Mutating an antibody Fv against an EfeO-type cupredoxin-like domain

The antibody covered a surface made of neighbouring loops and the adjoining strand residues of an EfeO-type cupredoxin-like domain-containing protein from Actinomycetes. This patch mixed nonpolar side chains and prolines with an aspartate, a histidine and small polar residues.

Target sequence: MTISDFAFSVPESVPAGAEISVTNNDSIGHTVTADSGDAFDVNVAPGATVTFAAPEKPGTYAFHCKPHPNMTSSLVVK

Starting Fv: VH: EVKLLESGGGLVKPGGSLKLSCTASGITLSEKLISWVRQIPEKRLEWVASINKNETTFYPDSVAGRFTISRDNVRNILYLQMSSLRSEDTALYYCARLLYPSYWGQGTLVTVSS VL: DIVMTQAAFSNPVTLGTSASISCRSTKSLAASNGKIILYWYLQKPGQSPQLLIYQGSGQSSGVPNRFSSSGSGTDFTLRISRVEAEDVGVYYCAQIKELPITFGGGTKLEIK

Folding the sequences together gives this model.
């Protein structure tokens, strides 16, 4: 997963429980925050790469960046 | 070399509409966060719209519902459709990439006056 | 909204000396890693704005290293060492940390 120009670029799908790498190519901080529940909430500092675990339950997980409304995407877990 | 060139500014009455264009070369607009920024002469800059590669749009409350940013990816042209114009919308309007690497056009003047 | 505040004028400076331009925000611009999310733009007379500093410290392409930015959370300074005649213009600070994107009112650099 990458972040560039206030946009997420997300793999078509990920395996349940897989380690997901998130690289923030912006000079601004972003988050990868699940819209509902607490499935994931990751801060990605400017220029940083962090990892988080994909949910164990298959499904489609909508997510957003907390400080930037409308910056949204979805993670497909299979 | 990156070039941004705005056009479509002019004189319009309050309540009127105007569509600005920004022609780009040396940069692919569909891959970047691109913005419109306005400047009241010799005064502050004000951000008015942005669009990202996914065509997600962003606006401040001052123009939300009145202005629409859009992009023609084939022609590499950015647009700003302005409606319900007010005297406070009078400004020089820049097409700009604000993030690094940053590029700005020369601006196009919009005057809203009776 | 995060309000960015600047004085309209700097203290006039002599060519070859240092100048400082202040900027203040109503909310912290620190990212989670401690980096300051602040941008500085210069608008020279009759020209469009140009980016000088991004992310609080990164210099835009072609910007001399005599331009530097420092600060903490809500108080920031652009420092120009060895001021040259070509540095005349209006300096704007900006934050892109949160929407809406906001600019300071600009500070005009004056030469004695």
């Amino acid at each position: 997963m990458t972040i560039s120009d206030f946009a997420f670029s997300v793999p078509e799908s990920v395996p349940a429980g897989a380690e997901i790498s998130v690289t923030n190519n912006d000079s601004i901080g972003h988050t990868v925050t699940a819209d509902s529940g607490d499935a994931f909430d990751v801060n990605v500092a400017p220029g940083a790469t962090v990892t988080f675990a994909a949910p164990e339950k298959p499904g489609t997980y909508a997510f957003h960046c907390k400080p930037h409304p409308n910056m949204t995407s979805s993670l497909v877990v299979k | 070399e990156v070039k941004l060139l705005e056009s479509g500014g002019g004189l319009v009455k309050p309540g009127g509409s105007l569509k600005l264009s920004c022609t780009a070369s040396g940069i692919t607009l569909s891959e970047k966060l691109i913005s419109w920024v306005r400047q009241i002469p010799e005064k502050r800059l004000e951000w008015v719209a942005s669009i990202n590669k996914n065509e997600t749009t962003f606006y401040p409350d001052s123009v939300a519902g009145r202005f629409t940013i859009s992009r023609d990816n084939v022609r590499n042209i950015l647009y700003l459709q302005m409606s319900s114009l007010r005297s406070e919308d009078t400004a020089l309007y820049y097409c700009a990439r604000l993030l690094y690497p940053s590029y700005w056009g020369q601006g196009t003047l919009v005057t809203v006056s009776s | 909204d995060i309000v960015m505040t600047q004085a309209a004028f700097s203290n006039p400076v002599t060519l070859g000396t240092s100048a400082s331009i202040s900027c203040r925000s109503t909310k912290s611009l620190a990212a989670s890693n401690g980096k300051i999310i602040l941008y500085w733009y210069l608008q020279k007379p009759g020209q469009s704005p140009q980016l000088l500093i991004y992310q609080g410290s990164g210099q835009s392409s072609g910007v001399p290293n005599r331009f530097s930015s420092s600060g903490s959370g809500t108080d920031f300074t652009l420092r120009i060492s060895r001021v040259e005649a070509e540095d005349v213009g209006v300096y704007y600070c900006a934050q892109i940390k949160e929407l809406p994107i906001t600019f300071g009112g600009g500070t005009k650099l004056e030469i004695k």

All structures were computed, and every outcome came from comparing predicted interfaces, with nothing measured. HC and LC mark the binder's heavy and light chains, each numbered sequentially, and residues without a chain label belong to the target. Each round was built on and compared with the parent, the best design up to that point.

In round 1, LC Ser32His decreased predicted affinity. The serine, in CDR-L1, had only grazed target Asn43 and Ala45. The histidine variant gave no reliable pose, so its contacts could not explain the loss, and the parent was kept.

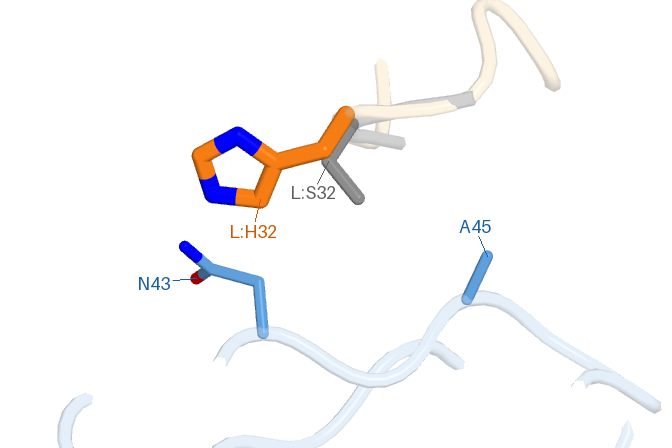
LC Ser32His near Asn43 and Ala45, with the old side chain gray, the new one orange and target residues blue. Dashes in these pictures mark polar contacts in a single prediction; only those that persist from model to model count as bonds in the text.

Round 2 tried LC Lys97Gln in CDR-L3, which came out ahead in the prediction and became the parent. Both residues hydrogen-bonded to target His68 through their own backbone. Removing the positive charge may have helped, but the contacts showed no reason for the gain.

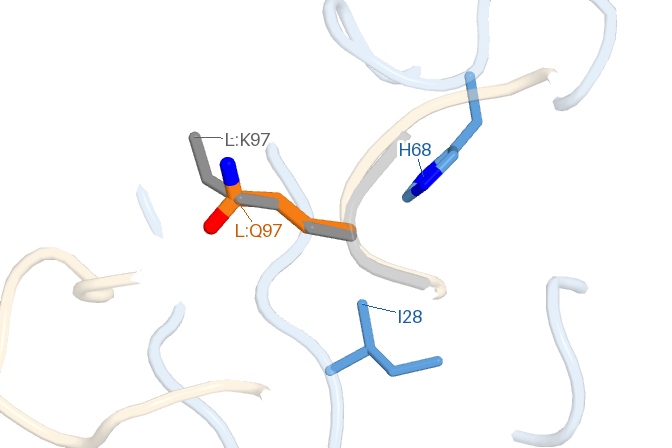
LC Lys97Gln with target Ile28 and His68.

LC Ala31Glu, in round 3, was predicted to boost binding and was carried forward. Like the alanine, the glutamate packed against target Pro46, but it also hydrogen-bonded to the backbone of Gly29, plausibly giving CDR-L1 an anchor that a methyl group could not. Elsewhere, HC Phe58 gained contact with Met71 and LC Glu98 with Pro67, while HC Leu99 lost Ile28.

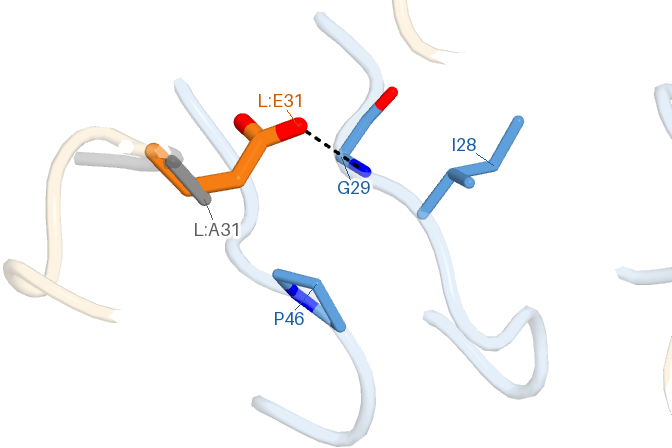
LC Ala31Glu with target Ile28, Gly29 and Pro46.

Round 4 combined HC Thr28Ile with LC Glu98Gln, and predicted affinity increased, so both entered the parent. HC position 28, in CDR-H1, had no stable target contact before or after. In CDR-L3, the glutamate had rested against Pro67, whereas the neutral glutamine only brushed Pro67 and His68. The contacts did not account for the gain, and neither mutation could be credited alone.

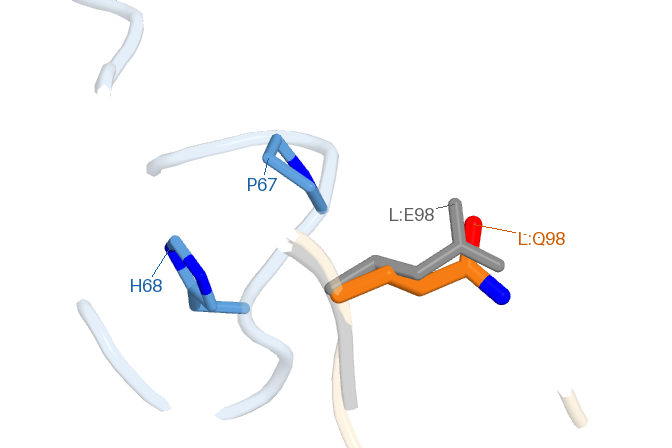
LC Glu98Gln with target Pro67 and His68.

The round 5 pair, HC Glu31Val and HC Lys53Tyr, came out far behind in the prediction and was dropped. HC position 31 stayed marginal to target Asp5. In CDR-H2, the tyrosine kept the lysine's packing on Ala7 but gave up its hydrogen bond to Ser9, instead packing on Asp5 and bonding to it through the backbone. HC Arg97 lost its salt bridge to Asp5, HC Leu33 its packing there, and LC Tyr39 its packing on Ile28. Disruption around Asp5 was a likely cause, though the mutations were not separated.

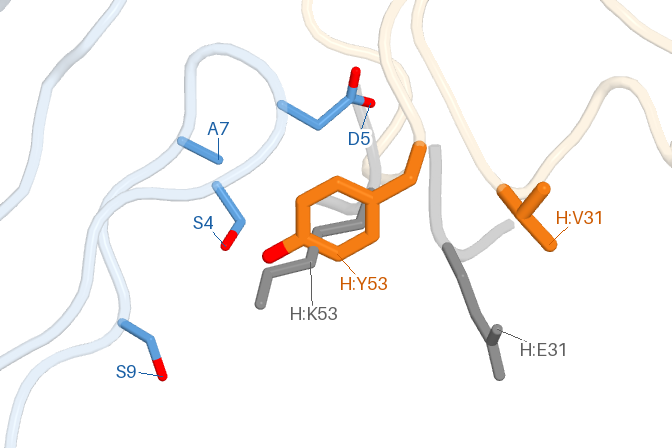
HC Glu31Val and HC Lys53Tyr with target Asp5, Ala7 and Ser9.

In round 6, LC Leu99Val sharply decreased predicted affinity and was rejected. This CDR-L3 leucine had packed on target His68 and Pro69 and shared a backbone-to-backbone hydrogen bond with Pro67. Valine kept the bond and His68 but lost Pro69, and new packing of LC Gln98 on Pro67 did not compensate. The shorter, branched side chain probably fitted this loop less well.

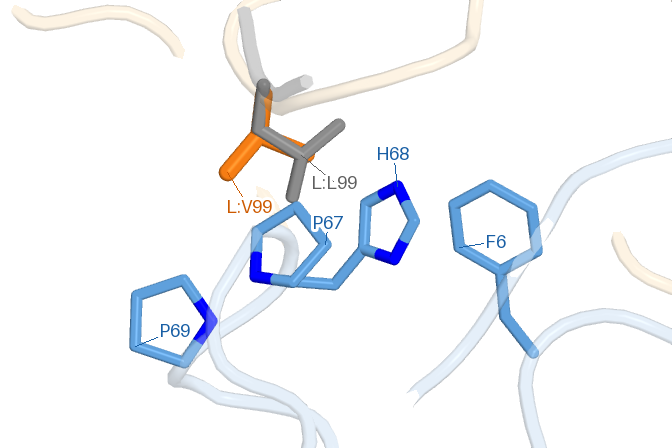
LC Leu99Val with target Phe6, Pro67, His68 and Pro69.

LC Glu31Tyr, in round 7, was predicted to diminish binding greatly, and the glutamate stayed. The tyrosine packed on Gly29, Asn43, Val44 and Ala45 and hydrogen-bonded to the backbones of His30 and Val44, but the Gly29 bond and Pro46 packing were gone. HC Phe58 also lost Met71, and LC Ile96 its backbone bond to His68. Accommodating the ring may have shifted the rest of the interface.

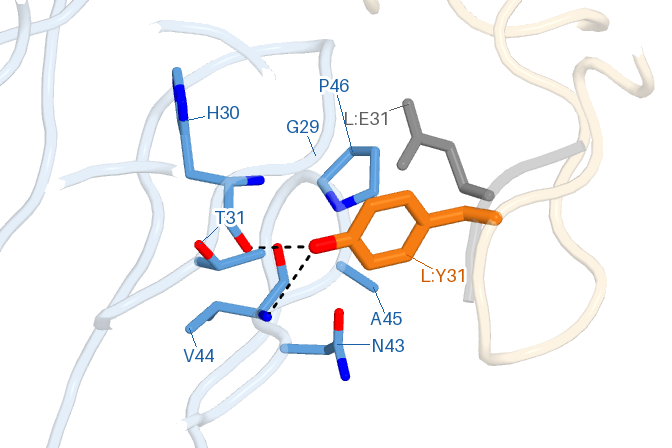
LC Glu31Tyr with target Gly29, His30 and Asn43 through Pro46.

Round 8, LC Gln55Ile in CDR-L2, left predicted affinity about the same and was not adopted. Either side chain packed against target Ser27, suggesting that this contact did not depend on the amide.

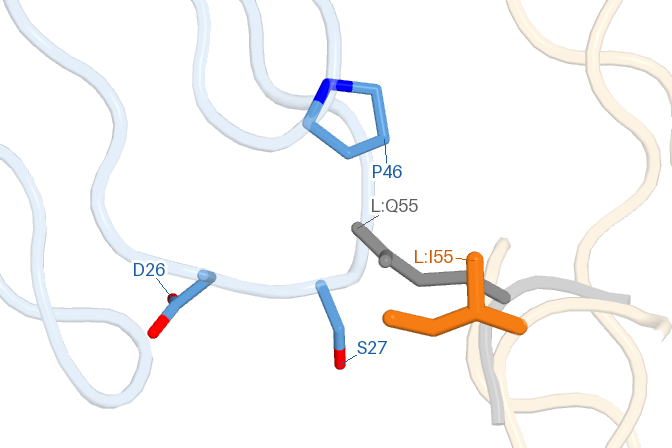
LC Gln55Ile with target Asp26, Ser27 and Pro46.

With HC Leu33Arg, round 9 fell far behind in the prediction and was discarded. The CDR-H1 leucine had packed on target Asp5 and Phe6, with a backbone hydrogen bond to Asp5. The variant could not be placed with confidence. Despite the nearby aspartate, a long charged side chain may have been a poor substitute for nonpolar packing.

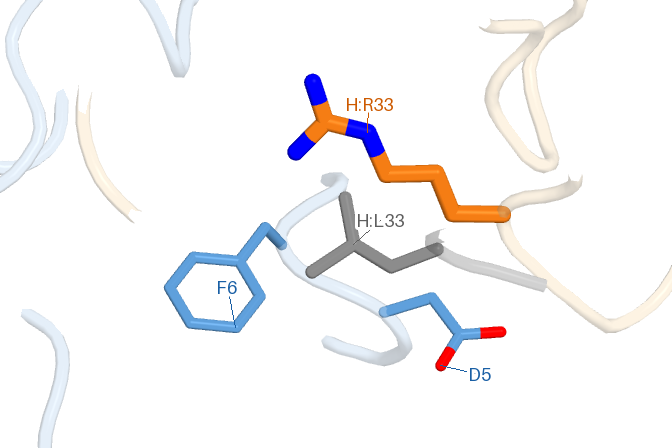
HC Leu33Arg with target Asp5 and Phe6.

Predicted affinity decreased steeply with LC Ser32Lys in round 10, so the serine was retained. Lysine packed on target Asn43 as serine had, but its neighbours suffered: LC Glu31 lost both Gly29 and Pro46, and LC Asn33 lost Ala45. Together with the histidine result, this suggested that a larger or basic side chain here unsettled CDR-L1.

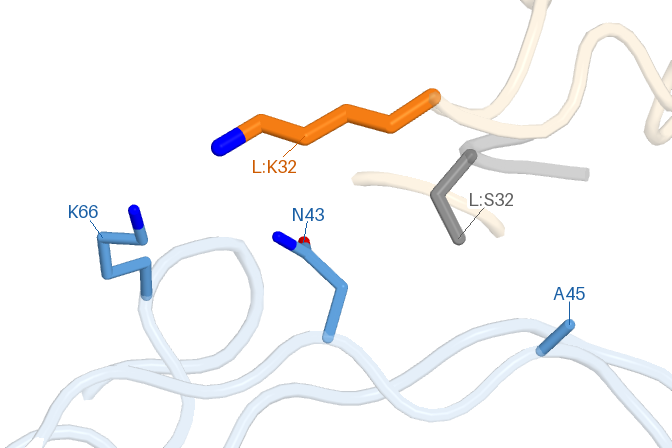
LC Ser32Lys with target Asn43, Ala45 and Lys66.

Round 11 introduced HC Lys32Tyr in CDR-H1, which was predicted to diminish binding strongly and was not kept. The lysine had hardly reached target Asp5, while the tyrosine packed against it. HC Asn54 gained a hydrogen bond to the Phe8 backbone and LC Ser32 one to Asn43, but HC Phe58 lost Phe6. That loss, or removing a positive charge near the aspartate, may have outweighed the additions.

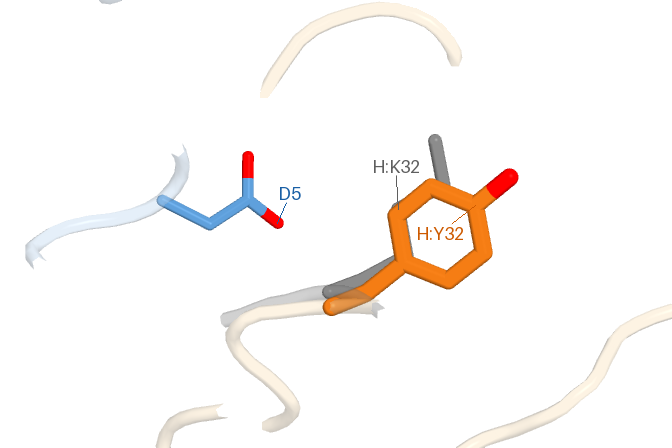
HC Lys32Tyr with target Asp5.

In round 12, LC Leu99Asn came out behind in the prediction, leaving the parent unchanged. As with valine, the Pro67 bond and His68 packing survived, Pro69 was lost, and LC Gln98 settled on Pro67. A short polar amide seemed unable to replace leucine's nonpolar surface, though the contacts did not show why it cost less than valine.

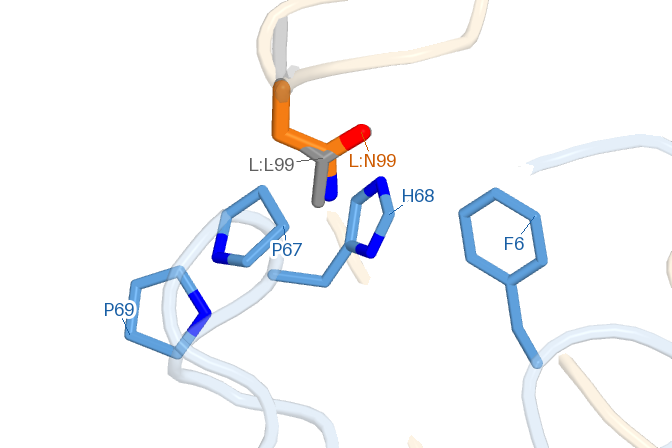
LC Leu99Asn with target Phe6, Pro67, His68 and Pro69.

Round 13 paired HC Thr57Leu with LC Leu99Phe; predicted affinity decreased, and neither was kept. In CDR-H2, the threonine's backbone bond to target Asn70 gave way to a glancing contact. The phenylalanine packed on Phe6 instead of engaging Pro67, His68 and Pro69. HC Phe58 lost Phe6 and Met71, and LC Asn33 lost Ala45, against gains at Phe8, Asp5 and Ile28. A loosened hold on the Pro67 to Met71 loop was a plausible cause, attributable to neither mutation alone.

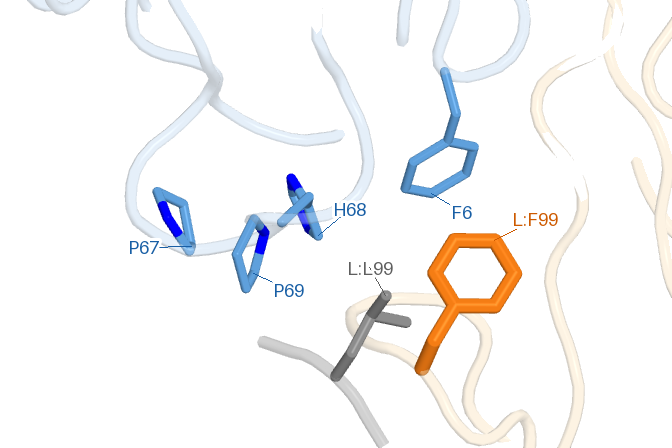
LC Leu99Phe with target Phe6, Pro67, His68 and Pro69.

HC Leu99Gly and LC Ser57Met, made together in round 14, were predicted to diminish binding severely and were dropped. The CDR-H3 leucine had lightly touched target Asp5, Phe6, Asp26 and Ser27, while the CDR-L2 serine had no lasting contact. No dependable pose emerged. Glycine might have left a gap or made the loop too flexible, but its effect was not isolated.

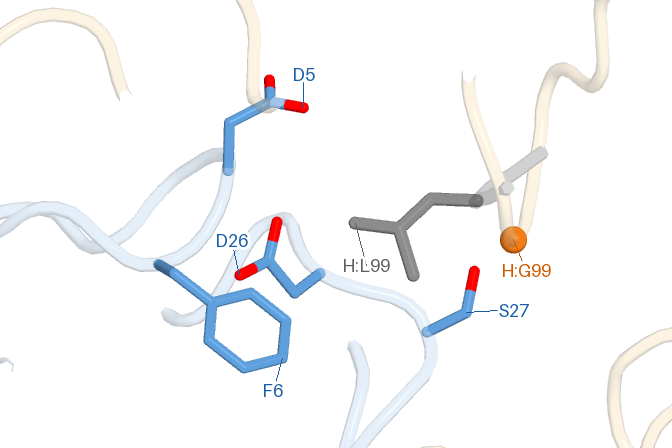
HC Leu99Gly with target Asp5, Phe6, Asp26 and Ser27.

In round 15, HC Thr56Gln came out far ahead in the prediction and became the parent. The CDR-H2 threonine had packed on target Asn70, whereas glutamine hydrogen-bonded to both the backbone and side chain of Thr72. Its longer reach and an amide that can donate and accept probably suited this strand residue. HC Asn54 also bonded to the Phe8 backbone, and HC Phe58 added packing on Pro69.

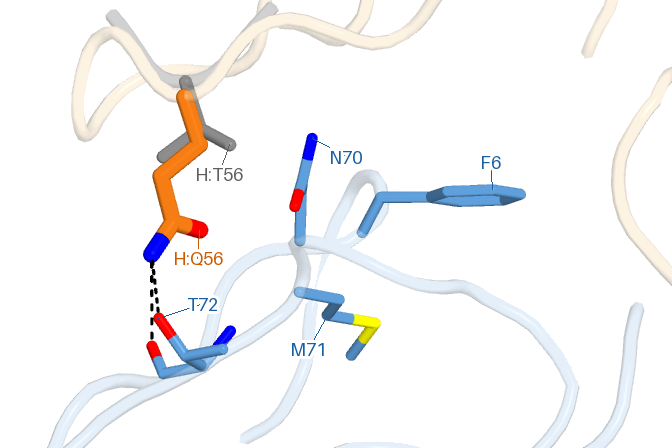
HC Thr56Gln with target Phe6, Asn70, Met71 and Thr72.

Round 16 tested LC Ile37Thr in CDR-L1, which finished about level in the prediction and was not carried forward. The isoleucine had packed on target Pro46, while the smaller threonine only skimmed Ser27, Ile28 and Pro46. LC Ser32 traded packing on Asn43 for a hydrogen bond, and LC Asn33 bonded to the Pro46 backbone, perhaps offsetting the loss.

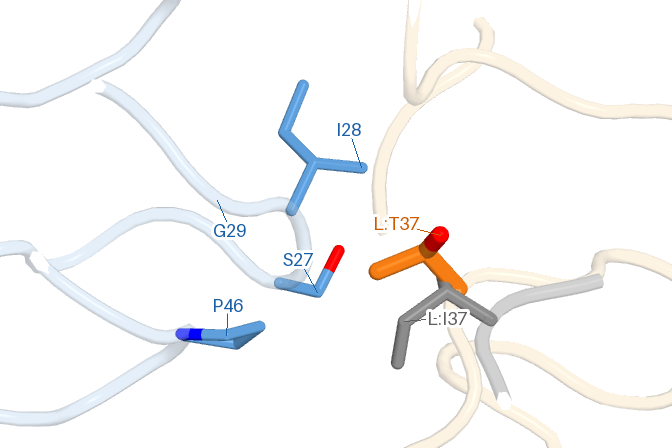
LC Ile37Thr with target Ser27, Ile28, Gly29 and Pro46.

LC Leu99Phe on its own, in round 17, decreased predicted affinity and was rejected. The ring preserved leucine's packing on target Phe6, His68 and Pro69, and the Pro67 backbone bond held. However, HC Thr57 lost its bond to Asn70 and LC Ser32 its packing on Asn43. With valine and asparagine also behind in the prediction, the site appeared to prefer leucine's particular size and shape.

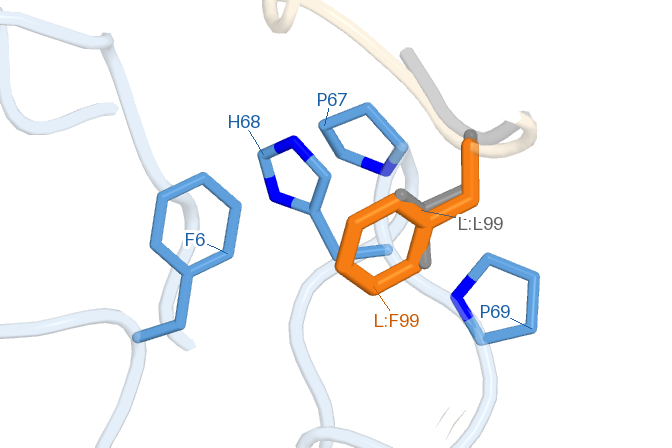
LC Leu99Phe with target Phe6, Pro67, His68 and Pro69.

The best design was that of round 15, carrying HC Thr28Ile and Thr56Gln and LC Ala31Glu, Lys97Gln and Glu98Gln. It came out far ahead of the start in the prediction, with a confidently modelled interface.

Final Fv: VH: EVKLLESGGGLVKPGGSLKLSCTASGIILSEKLISWVRQIPEKRLEWVASINKNEQTFYPDSVAGRFTISRDNVRNILYLQMSSLRSEDTALYYCARLLYPSYWGQGTLVTVSS VL: DIVMTQAAFSNPVTLGTSASISCRSTKSLAESNGKIILYWYLQKPGQSPQLLIYQGSGQSSGVPNRFSSSGSGTDFTLRISRVEAEDVGVYYCAQIQQLPITFGGGTKLEIK

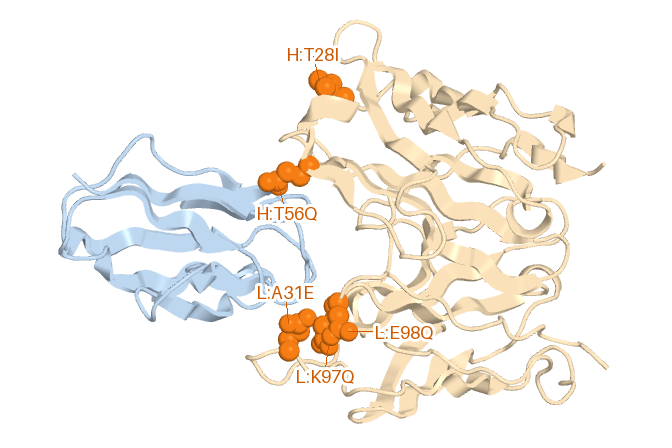
The final complex, with the target pale blue, the binder pale orange and side chains that differ from the start as orange spheres.

Against this target, the predictions favored nonpolar packing around Phe6 and the Pro67 to Met71 loop, supplied by HC Leu33, HC Phe58, LC Ile96 and LC Leu99. Around it, they favored well-placed polar groups: glutamine at HC 56 for Thr72, glutamate at LC 31 for the Gly29 backbone, and neutral glutamine over lysine at LC 97. The best design also kept HC Arg97 paired with Asp5, HC Lys53 bonded to Ser9, and a small serine at LC 32. LC 37 and LC 55 tolerated the substitutions tried. The predictions disfavored tyrosine at LC 31 or HC 32, arginine at HC 33, histidine or lysine at LC 32, and every tested replacement of LC Leu99. New contacts were generally not favored when they came at the expense of established ones across the interface.